Designing a minibinder against a histidine kinase

An arginine stands among the leucines at one end of this site, offering a positive charge on a largely hydrophobic, helical surface. The target is a histidine kinase from Pseudomonadota, or possibly one domain of it.

Target sequence: MDTNADRLRKPASDAAIAHVPVEERYRTLVDAIQDYAIFLLDPTGHIASWNAGAQRIKGYHADEILGQHFSVFYPAEAIAQNHPGEELKRAAALGRWEDEGWRIRKDGSLFWANVVITALRDEDGDLIGFAKVTRDLTERERLKQLEYASELASRVEATREEEKKRIARELHDDLGQQLTALKMIITALLADDSTTPEALAYARERTLAMSHAIDHALASVRRLAAGLRPTMLDDLGLLPALDWLVTDFGQHTGLRVALNCNTHTVAFNDAASTALFRIVQEGLTNVARHATSATKVVVDLRCDRSNCELAIHNDGAVVTHSTKPAAGRPPSSGIAGIRERVRRLGGTFAAGPLPQGGYRIQLAIPRTAIALDLPSGR

The starting binder had 68 residues and two helices.

Starting sequence: SSSSGGGGDERRRREEERRRLLAYLDKLEELQLAILDYLEAISNGDPLEEIRRKARRVLDAYYEVMAF

Folding the sequences together gives this model.
């Protein structure tokens, strides 16, 4: 008779699994462990068993792999160094050996593995084989590599920020000395009632040298300012920031500027937004500095499924200094900067004069380098 | 995720730094233009009174740069 006290004394785990024979329970447990490749080797390293985890991780069916040497899972470099043989030798000598390293699946792909090899001996102490347990750590190793890459990127950014501060200090010290000298020269000229041609020539020569230093400082300040992301990009995004930039440029230069965009459905990541904004800014600056006969500028930003294309084009005559790339001449610093920004995004770049007059900058950047997933999954 | 002021403070600091750099750049450009006008007046052989007028504009622009 079953009683209430008798039921309470029994473990609640009278599940069907407890009625499975002990040998079958261990086999079922080993096959349920799918994150581990678990198999036996004979004393010479030939495969004698193969669990479900081994098939999942290494990609071989048991009938393909039984009887083969376990070195098939090793890269050629490791085989050349006899790494598989050394692992068995160490496992036999020590009883157990653990290692980490690259292994190869049936499909030829690499995976990072933790490997434990245990020597198996009979009652007389004679080696009868090995048990090998392999865990695929590829996902864990990938996450570790991403974390390291993120830390490295942070250190590079900090180093660049430190370099910007160093450059700013050097400019302040040098520019301050030049400005002091400028003040002294100009004040002396204004105080001298009888200025000779020789004194004017001397003042001109000294002031010209200082003008060159100030022009150098202007270029450096512009580079520092260009490295800082505009608040408008952070607040409103790329397209409103470009519209403001184009409008501001037109107001200050008197040029007609058109902005054509078809990118309403594209969410740009921060790096692409900054790069595209700076490219347009530098392209417009180049028009203002070099296209003296221009009357209009067109900025086109178009994205399709594969690429985002940006073009900046002005009318007018070609700049009179030779901008045609001759063998051995570098492009101007503005164009070189644009080219480098495009290269970092994995894009293509072209720039040059147009046959009818004017100049065109054109680039294409892969859609995958610029787009964010929207919250709606598109 | 916790956003205890890291992103917002850095963005505000970058905006202030950018605004100061652009204002400083504007004053340096005014100084450079004043210098170029002064140098051109000398090269053209302009009257001394005109050269001194442009030199005074250089000095005025210098003080505006130094006010930063």
């Amino acid at each position: 008779m079953d009683t209430n006290a008798d039921r309470l004394r029994k473990p609640a785990s009278d599940a069907a699994i407890a009625h499975v024979p002990v040998e079958e329970r261990y086999r079922t447990l080993v096959d349920a462990i799918q994150d581990y490749a678990i198999f036996l080797l004979d004393p010479t390293g030939h495969i004698a068993s193969w669990n479900a985890g081994a098939q999942r991780i290494k990609g071989y069916h048991a009938d393909e792999i039984l009887g083969q040497h376990f070195s098939v899972f090793y890269p050629a470099e490791a085989i050349a160094q006899n790494h598989p043989g050394e692992e068995l030798k160490r496992a036999a000598a020590l009883g157990r050996w653990e290692d980490e390293g690259w292994r190869i699946r049936k499909d030829g792909s690499l995976f990072w593995a933790n490997v434990v090899i245990t020597a198996l001996r009979d009652e007389d102490g004679d080696l009868i084989g090995f048990a090998k347990v392999t865990r695929d750590l590829t996902e864990r190793e990938r996450l570790k590599q991403l974390e390291y890459a993120s830390e490295l990127a942070s250190r590079v950014e900090a180093t660049r920020e430190e370099e910007k501060k160093r450059i700013a200090r050097e400019l302040h010290d040098d520019l301050g000395q030049q400005l002091t000298a400028l003040k002294m020269i100009i004040t002396a000229l204004l105080a001298d009632d009888s200025t000779t041609p020789e004194a004017l020539a001397y003042a001109r020569e000294r002031t010209l040298a200082m003008s060159h230093a100030i022009d150098h400082a202007l270029a450096s300040v512009r580079r520092l300012a260009a490295g800082l992301r505009p608040t408008m990009l952070d607040d409103l995004g790329l397209l409103p920031a470009l519209d403001w930039l184009v409008t501001d440029f037109g107001q200050h230069t008197g040029l007609r500027v058109a902005l054509n965009c078809n990118t309403h459905t594209v969410a740009f990541n921060d790096a692409a937004s900054t790069a595209l904004f700076r490219i347009v800014q530098e392209g417009l600056t180049n028009v203002a500095r070099h296209a003296t006969s221009a009357t209009k500028v067109v900025v086109d930003l178009r994205c399709d499924r594969s690429n985002c294309e940006l073009a900046i084009h002005n009318d007018g005559a070609v700049v009179t200094h030779s901008t045609k790339p001759a063998a051995g001449r570098p492009p101007s610093s503005g164009i070189a900067g644009i080219r480098e920004r495009v290269r970092r995004l994995g894009g293509t770049f072209a720039a040059g004069p147009l046959p009818q007059g004017g100049y065109r900058i054109q680039l294409a950047i892969p859609r995958t380098a610029i787009a964010l997933d929207l919250p709606s999954g598109r | 995720s916790s956003s205890s002021g890291g992103g917002g403070d850095e963005r505000r600091r970058r905006e202030e730094e950018r605004r100061r750099l652009l204002a400083y750049l504007d004053k340096l450009e005014e100084l450079q233009l004043a210098i170029l006008d002064y140098l051109e007046a000398i090269s053209n052989g302009d009257p001394l009174e005109e050269i001194r007028r442009k030199a005074r504009r250089v000095l005025d622009a210098y003080y505006e740069v130094m006010a930063f």

All structures were modelled, and changes in binding were judged from a computed interface score rather than by experiment. Each round applied swaps to the running best, initially the starting design. Below, residues numbered up to 68 are the binder's, and higher numbers are the target's.

1. The first round combined E29Q and L39I. On the first helix, Glu29 had packed against target Leu218 and formed a salt bridge with Arg222, while Leu39 lay against Arg204, Thr207 and Leu208. Predicted binding was essentially unchanged, so the starting design stayed. Ile39 kept the same partners and Gln29 only grazed its own, suggesting that the salt bridge was dispensable.

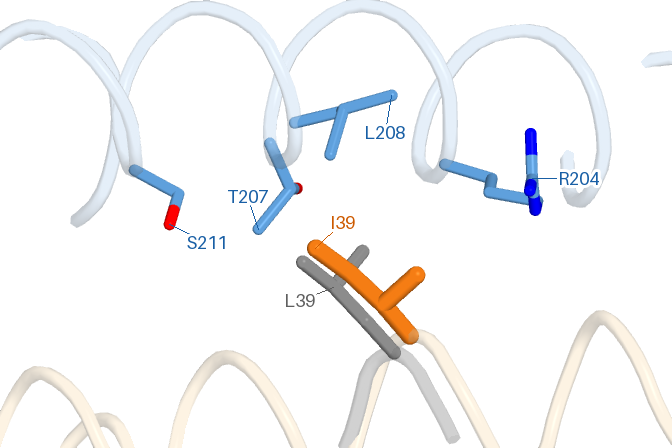
L39I beside target Arg204, Thr207, Leu208 and Ser211, with the old side chain gray, the new one orange and the target blue. These views use one predicted model apiece and draw its polar contacts as dashes; the text counts only contacts that most of the models share.

2. L39F changed the same leucine, joined on the second helix by L48N and A55E. Leu48 had touched target Thr195, and Ala55 had touched Ile186 and Leu190. The variant was a far poorer predicted binder, with no reliable pose. A bulky ring, a lost hydrophobic side chain or a charge facing nonpolar residues could each have been responsible.

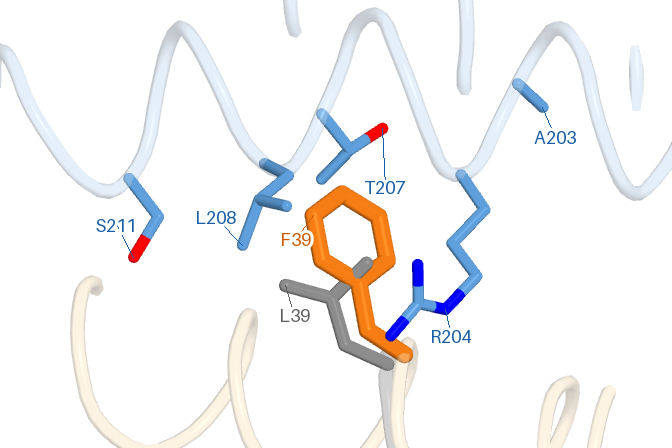
L39F overlaid on the earlier pose, near target Arg204, Thr207 and Leu208.

3. R11K and R18F replaced two first-helix arginines. Arg11 had paired with target Asp235, while Arg18 packed on Leu228 and Pro230, near the like charge of Arg278. The prediction hardly moved, and neither swap was kept. Phe18 spread across Ala225, Leu228, Arg229, Met232 and Trp244, while Lys11 traded the salt bridge for contact with Leu236. Gains and losses may have cancelled.

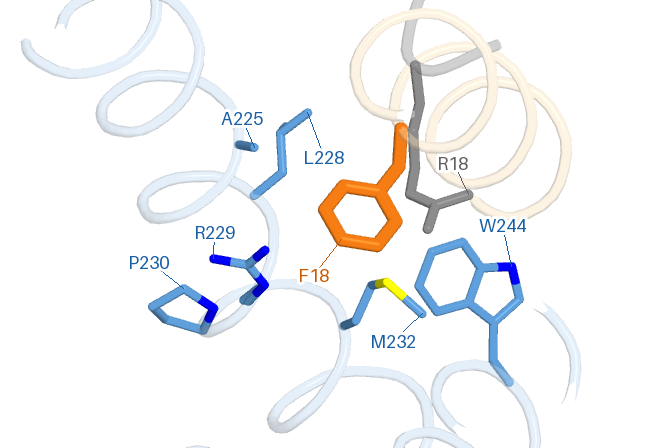
R18F among target Ala225, Leu228, Arg229, Pro230, Met232 and Trp244.

4. Next came L22T and L28I. Leu22 had only brushed target Ala225, whereas Leu28 rested on Leu175 and Leu218. Predicted affinity fell sharply, and the model could not place the binder with confidence. Both replacements branch at the beta carbon, which may have disturbed the helix or its packing.

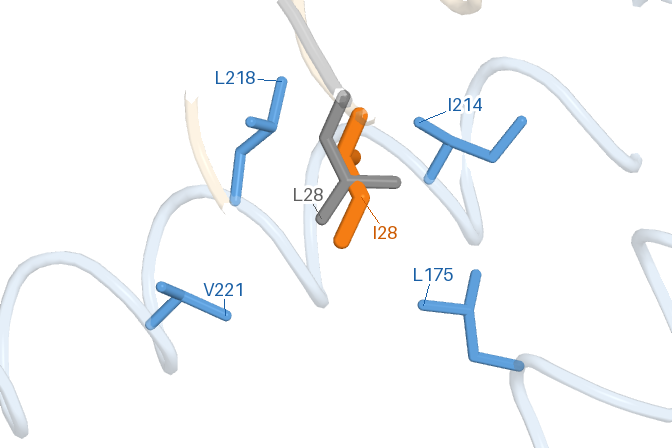
L28I overlaid on the earlier pose, near target Leu175, Ile214, Leu218 and Val221.

5. S43N was paired with L59T. Ser43 had hydrogen-bonded to target Arg204, and Leu59 lightly touched Lys183, Ile186, Thr187 and Leu190. This design came out far behind in the prediction. With no dependable pose, the cause remained open, although threonine offers less hydrophobic surface than leucine and favors helices less.

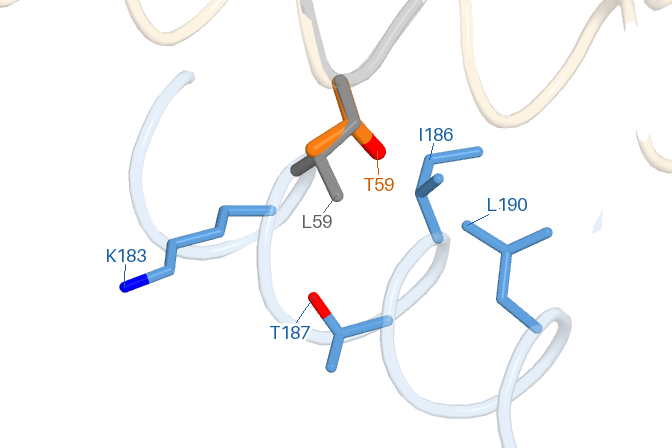
L59T overlaid on the earlier pose, near target Lys183, Ile186, Thr187 and Leu190.

6. This round tried E15D and M66L. Glu15 had skimmed target Thr231, and Met66, near the binder's C-terminus, packed on Leu179. Predicted binding was reduced. Asp15 still skimmed Thr231, but Leu66 made no lasting contact, and Gln32 lost its hydrogen bond to the Ser211 backbone. Methionine's longer reach may have helped seat the binder.

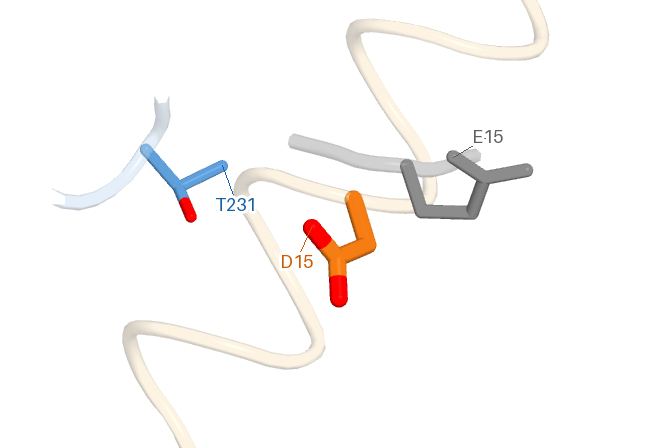
E15D beside target Thr231.

7. L22K, L31Y and R56K were made together. Leu22 had lain at the edge of target Ala225, Leu31 against Leu182, and Arg56 against Leu190. The variant was greatly inferior by the score and had no trustworthy pose. Tyrosine may have crowded a space suited to leucine, though either lysine could have contributed.

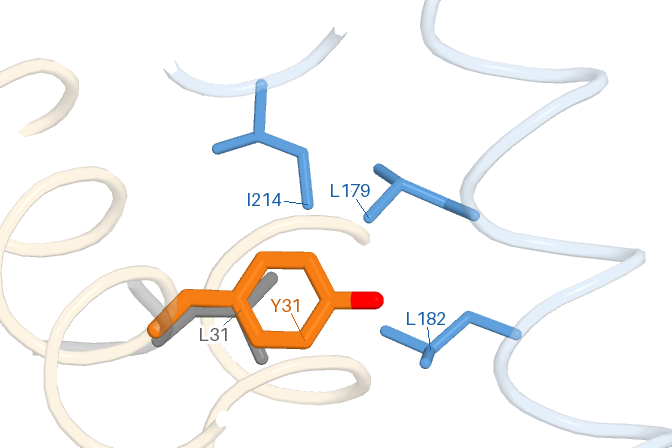
L31Y overlaid on the earlier pose, near target Leu179, Leu182 and Ile214.

8. L28I returned with L31F, changing the leucines that had covered target Leu175, Leu218 and Leu182. Predicted binding was greatly reduced, and the pose was uncertain. All the replacements so far at these positions had accompanied large losses, hinting that shape mattered as well as hydrophobicity.

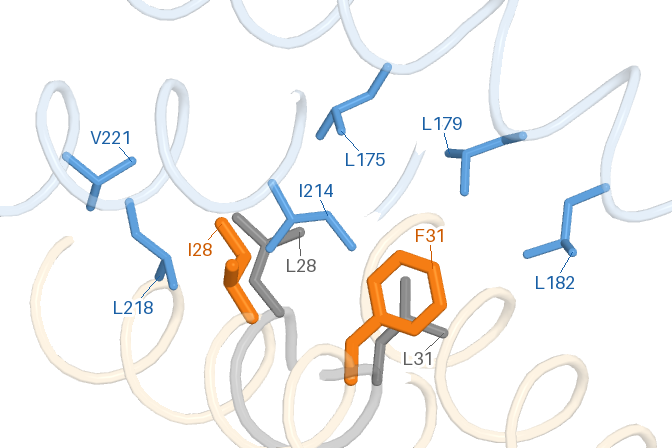
L28I and L31F with target Leu175, Leu179, Leu182, Ile214, Leu218 and Val221.

9. R18Y and D26E accompanied a repeat of E29Q. Arg18 had sat on target Leu228 and Pro230, Asp26 had no steady partner, and Glu29 paired with Arg222. Predicted binding improved, making this the running best. Tyr18 packed on Ala225 and Leu228, Glu26 remained unengaged, and Gln29 gave up the salt bridge. Removing the repulsion from Arg278 may have helped, but Phe18 had brought no net gain in round 3, so the credit could not be assigned.

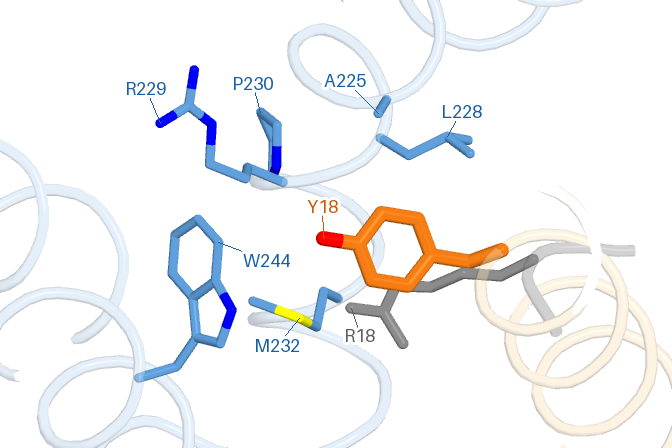
R18Y among target Ala225, Leu228, Arg229, Pro230, Met232 and Trp244.

10. R11L was combined with L31Y and L39F. In the running best, Arg11 had no regular partner, Leu31 touched target Ile214, and Leu39 still met Arg204, Thr207 and Leu208. Predicted affinity dropped steeply, and no convincing pose emerged. Both aromatic swaps had appeared in earlier losses, making excess bulk a plausible cause.

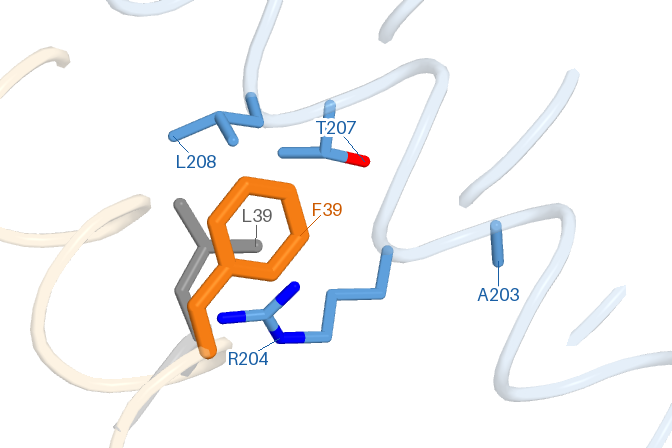
L39F overlaid on the earlier pose, near target Ala203, Arg204, Thr207 and Leu208.

11. L39Y changed that leucine again, alongside Y63H, where the tyrosine had scarcely reached target Lys183. The result was a much poorer predicted binder. Tyr39 retained the leucine's partners, but His63 had no stable contact, and Gln32 lost its hydrogen bonds to Ser211. The larger ring may have shifted the first helix.

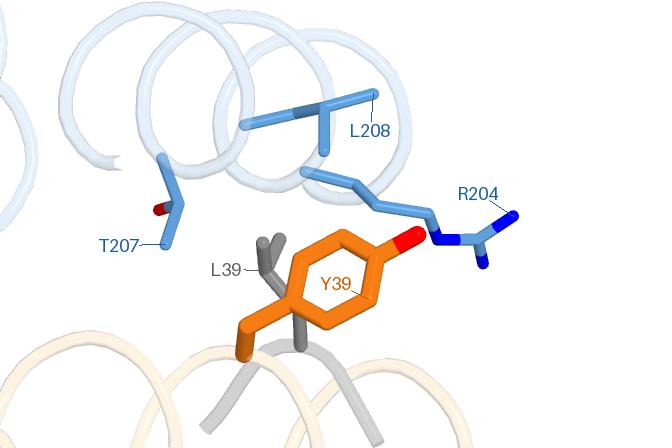
L39Y against target Arg204, Thr207 and Leu208.

12. The swaps were L25D and V65L. Leu25 had packed on target Leu218, Val221 and Arg222, while Val65 just reached Leu179. Predicted binding stayed about level, and the running best stood. Asp25 exchanged the Leu218 and Val221 contacts for a salt bridge to Arg222, and Leu65 packed on Leu179. These gains perhaps offset the lost packing.

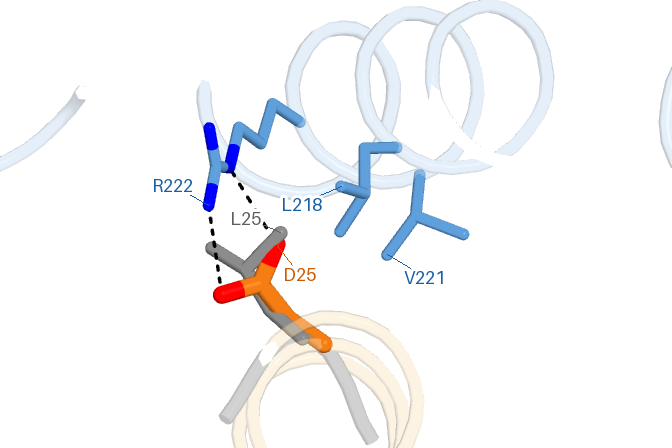
L25D near target Leu218, Val221 and Arg222, with the old binder overlaid on the new pose.

13. S43D and Y62R altered both helices. Ser43 had hydrogen-bonded to target Arg204, and Tyr62 lay on Leu179 and Lys183. The pair came out ahead in the prediction and was carried forward. Asp43 formed a salt bridge with Arg204. Arg62 kept the tyrosine's partners and hydrogen-bonded to the Leu179 backbone, despite the nearby positive charge of Lys183. Either new polar interaction could explain the gain.

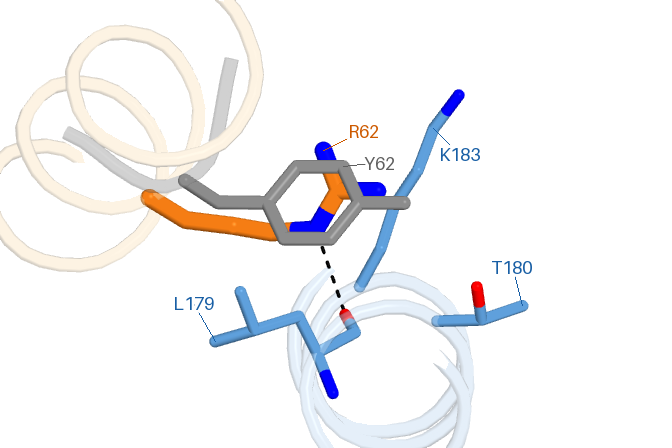
Y62R beside target Leu179, Thr180 and Lys183.

14. E17L, R19Q and Y38F followed. Glu17 had formed a salt bridge with target Lys164, Arg19 had no steady contact, and Tyr38 packed on Ile186, Leu189 and Thr207. Predicted affinity rose, giving a new running best. Leu17 packed on Lys165 and Leu228, Phe38 kept the same neighbors, and Gln19 stayed free. Arg14 also gained a salt bridge to Glu161. Better nonpolar matching and this charge pair may both have contributed.

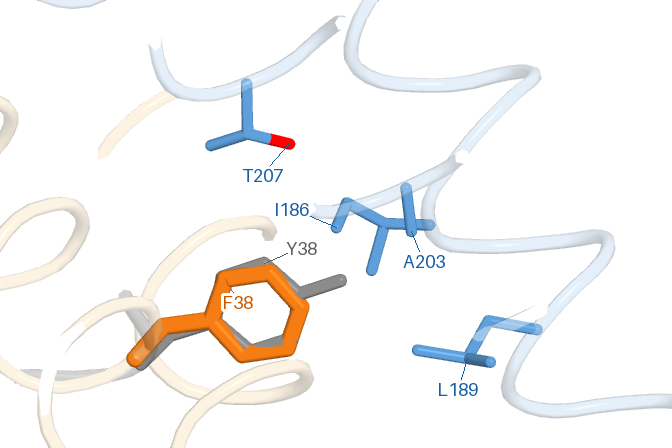
Y38F among target Ile186, Leu189, Ala203 and Thr207.

15. L28Y, Q32L and I42L ran along the first helix. Leu28 had touched target Ala217 and Leu218, Gln32 hydrogen-bonded to Ser211 and Asp215, and Ile42 met Leu200 and Arg204. By the score, the variant was far inferior, and it lacked a credible pose. Leucine cannot make glutamine's side-chain hydrogen bonds, and Tyr28 may have been too large.

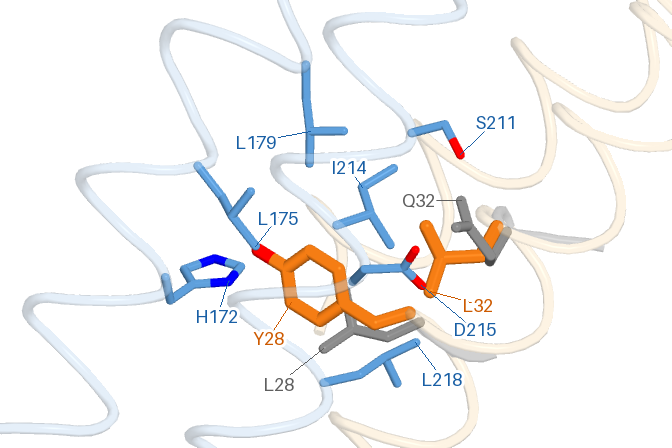
Q32L and L28Y overlaid on the earlier pose, near target Leu175, Ser211, Ile214, Asp215 and Leu218.

16. R14Y was tested with I51R and R52F. Arg14 had paired with target Glu157 and Glu161, Ile51 grazed Leu200, and Arg52 hydrogen-bonded to Thr195 and the backbone of Leu189, Leu190 and Asp192. Predicted binding was sharply reduced. Tyr14 contacted Ala158 and Glu161 without salt bridges, Arg51 still grazed Leu200, and Phe52 kept only the packing on Leu190. Losing both arginine networks was the likely cost.

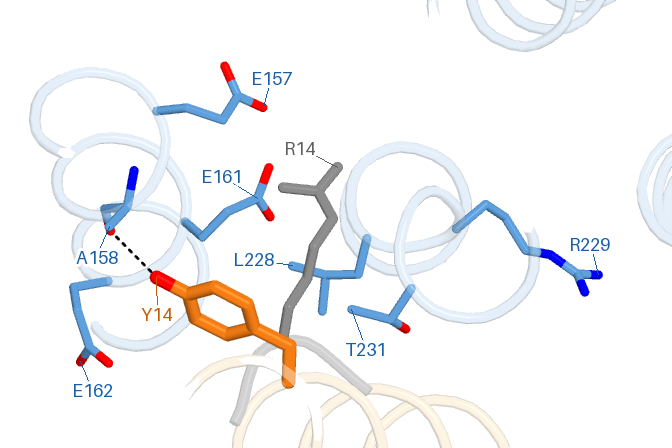
R14Y near target Glu157, Ala158, Glu161 and Leu228.

The best design overall came from round 14. It carried E17L, R18Y, R19Q, D26E, E29Q, Y38F, S43D and Y62R, and was a far better predicted binder than the start, with a confidently modelled interface.

Final sequence: SSSSGGGGDERRRREELYQRLLAYLEKLQELQLAILDFLEAIDNGDPLEEIRRKARRVLDARYEVMAF

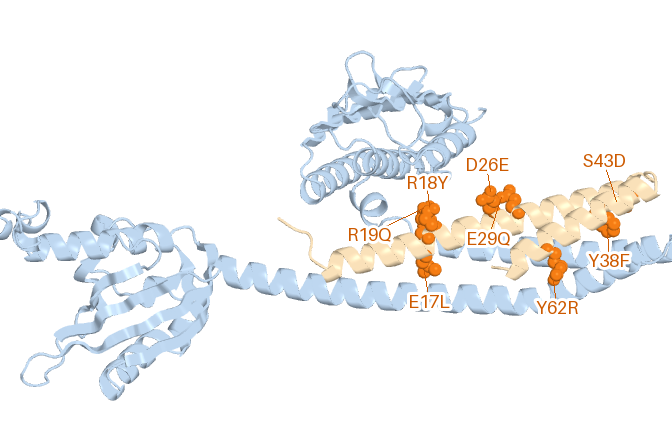
The final complex, with the target pale blue, the binder pale orange and side chains differing from the start as orange spheres.

Because swaps always came in groups, advice on single positions is inferred. The predictions favored a hydrophobic stripe on the binder's first helix: Leu17 and Tyr18 over target Leu228, Leu28 and Leu31 against Leu218 and Ile214, Phe38 on Ile186 and Leu189, and leucine or isoleucine at 39 beside Leu208. On the second helix, they favored Leu59 near Ile186 and Met66 on Leu179.

They also favored specific polar partners: Arg14 for target Glu157 and Glu161, Gln32 for Ser211 and Asp215, Asp43 for Arg204, and Arg52 and Arg62 for backbone groups. Positions 25 and 29, facing Arg222, appeared more forgiving. The changes to avoid, according to the predictions, were aromatic rings at 28, 31 or 39, isoleucine at 28, and side chains at 14, 32 or 52 unable to maintain their polar networks.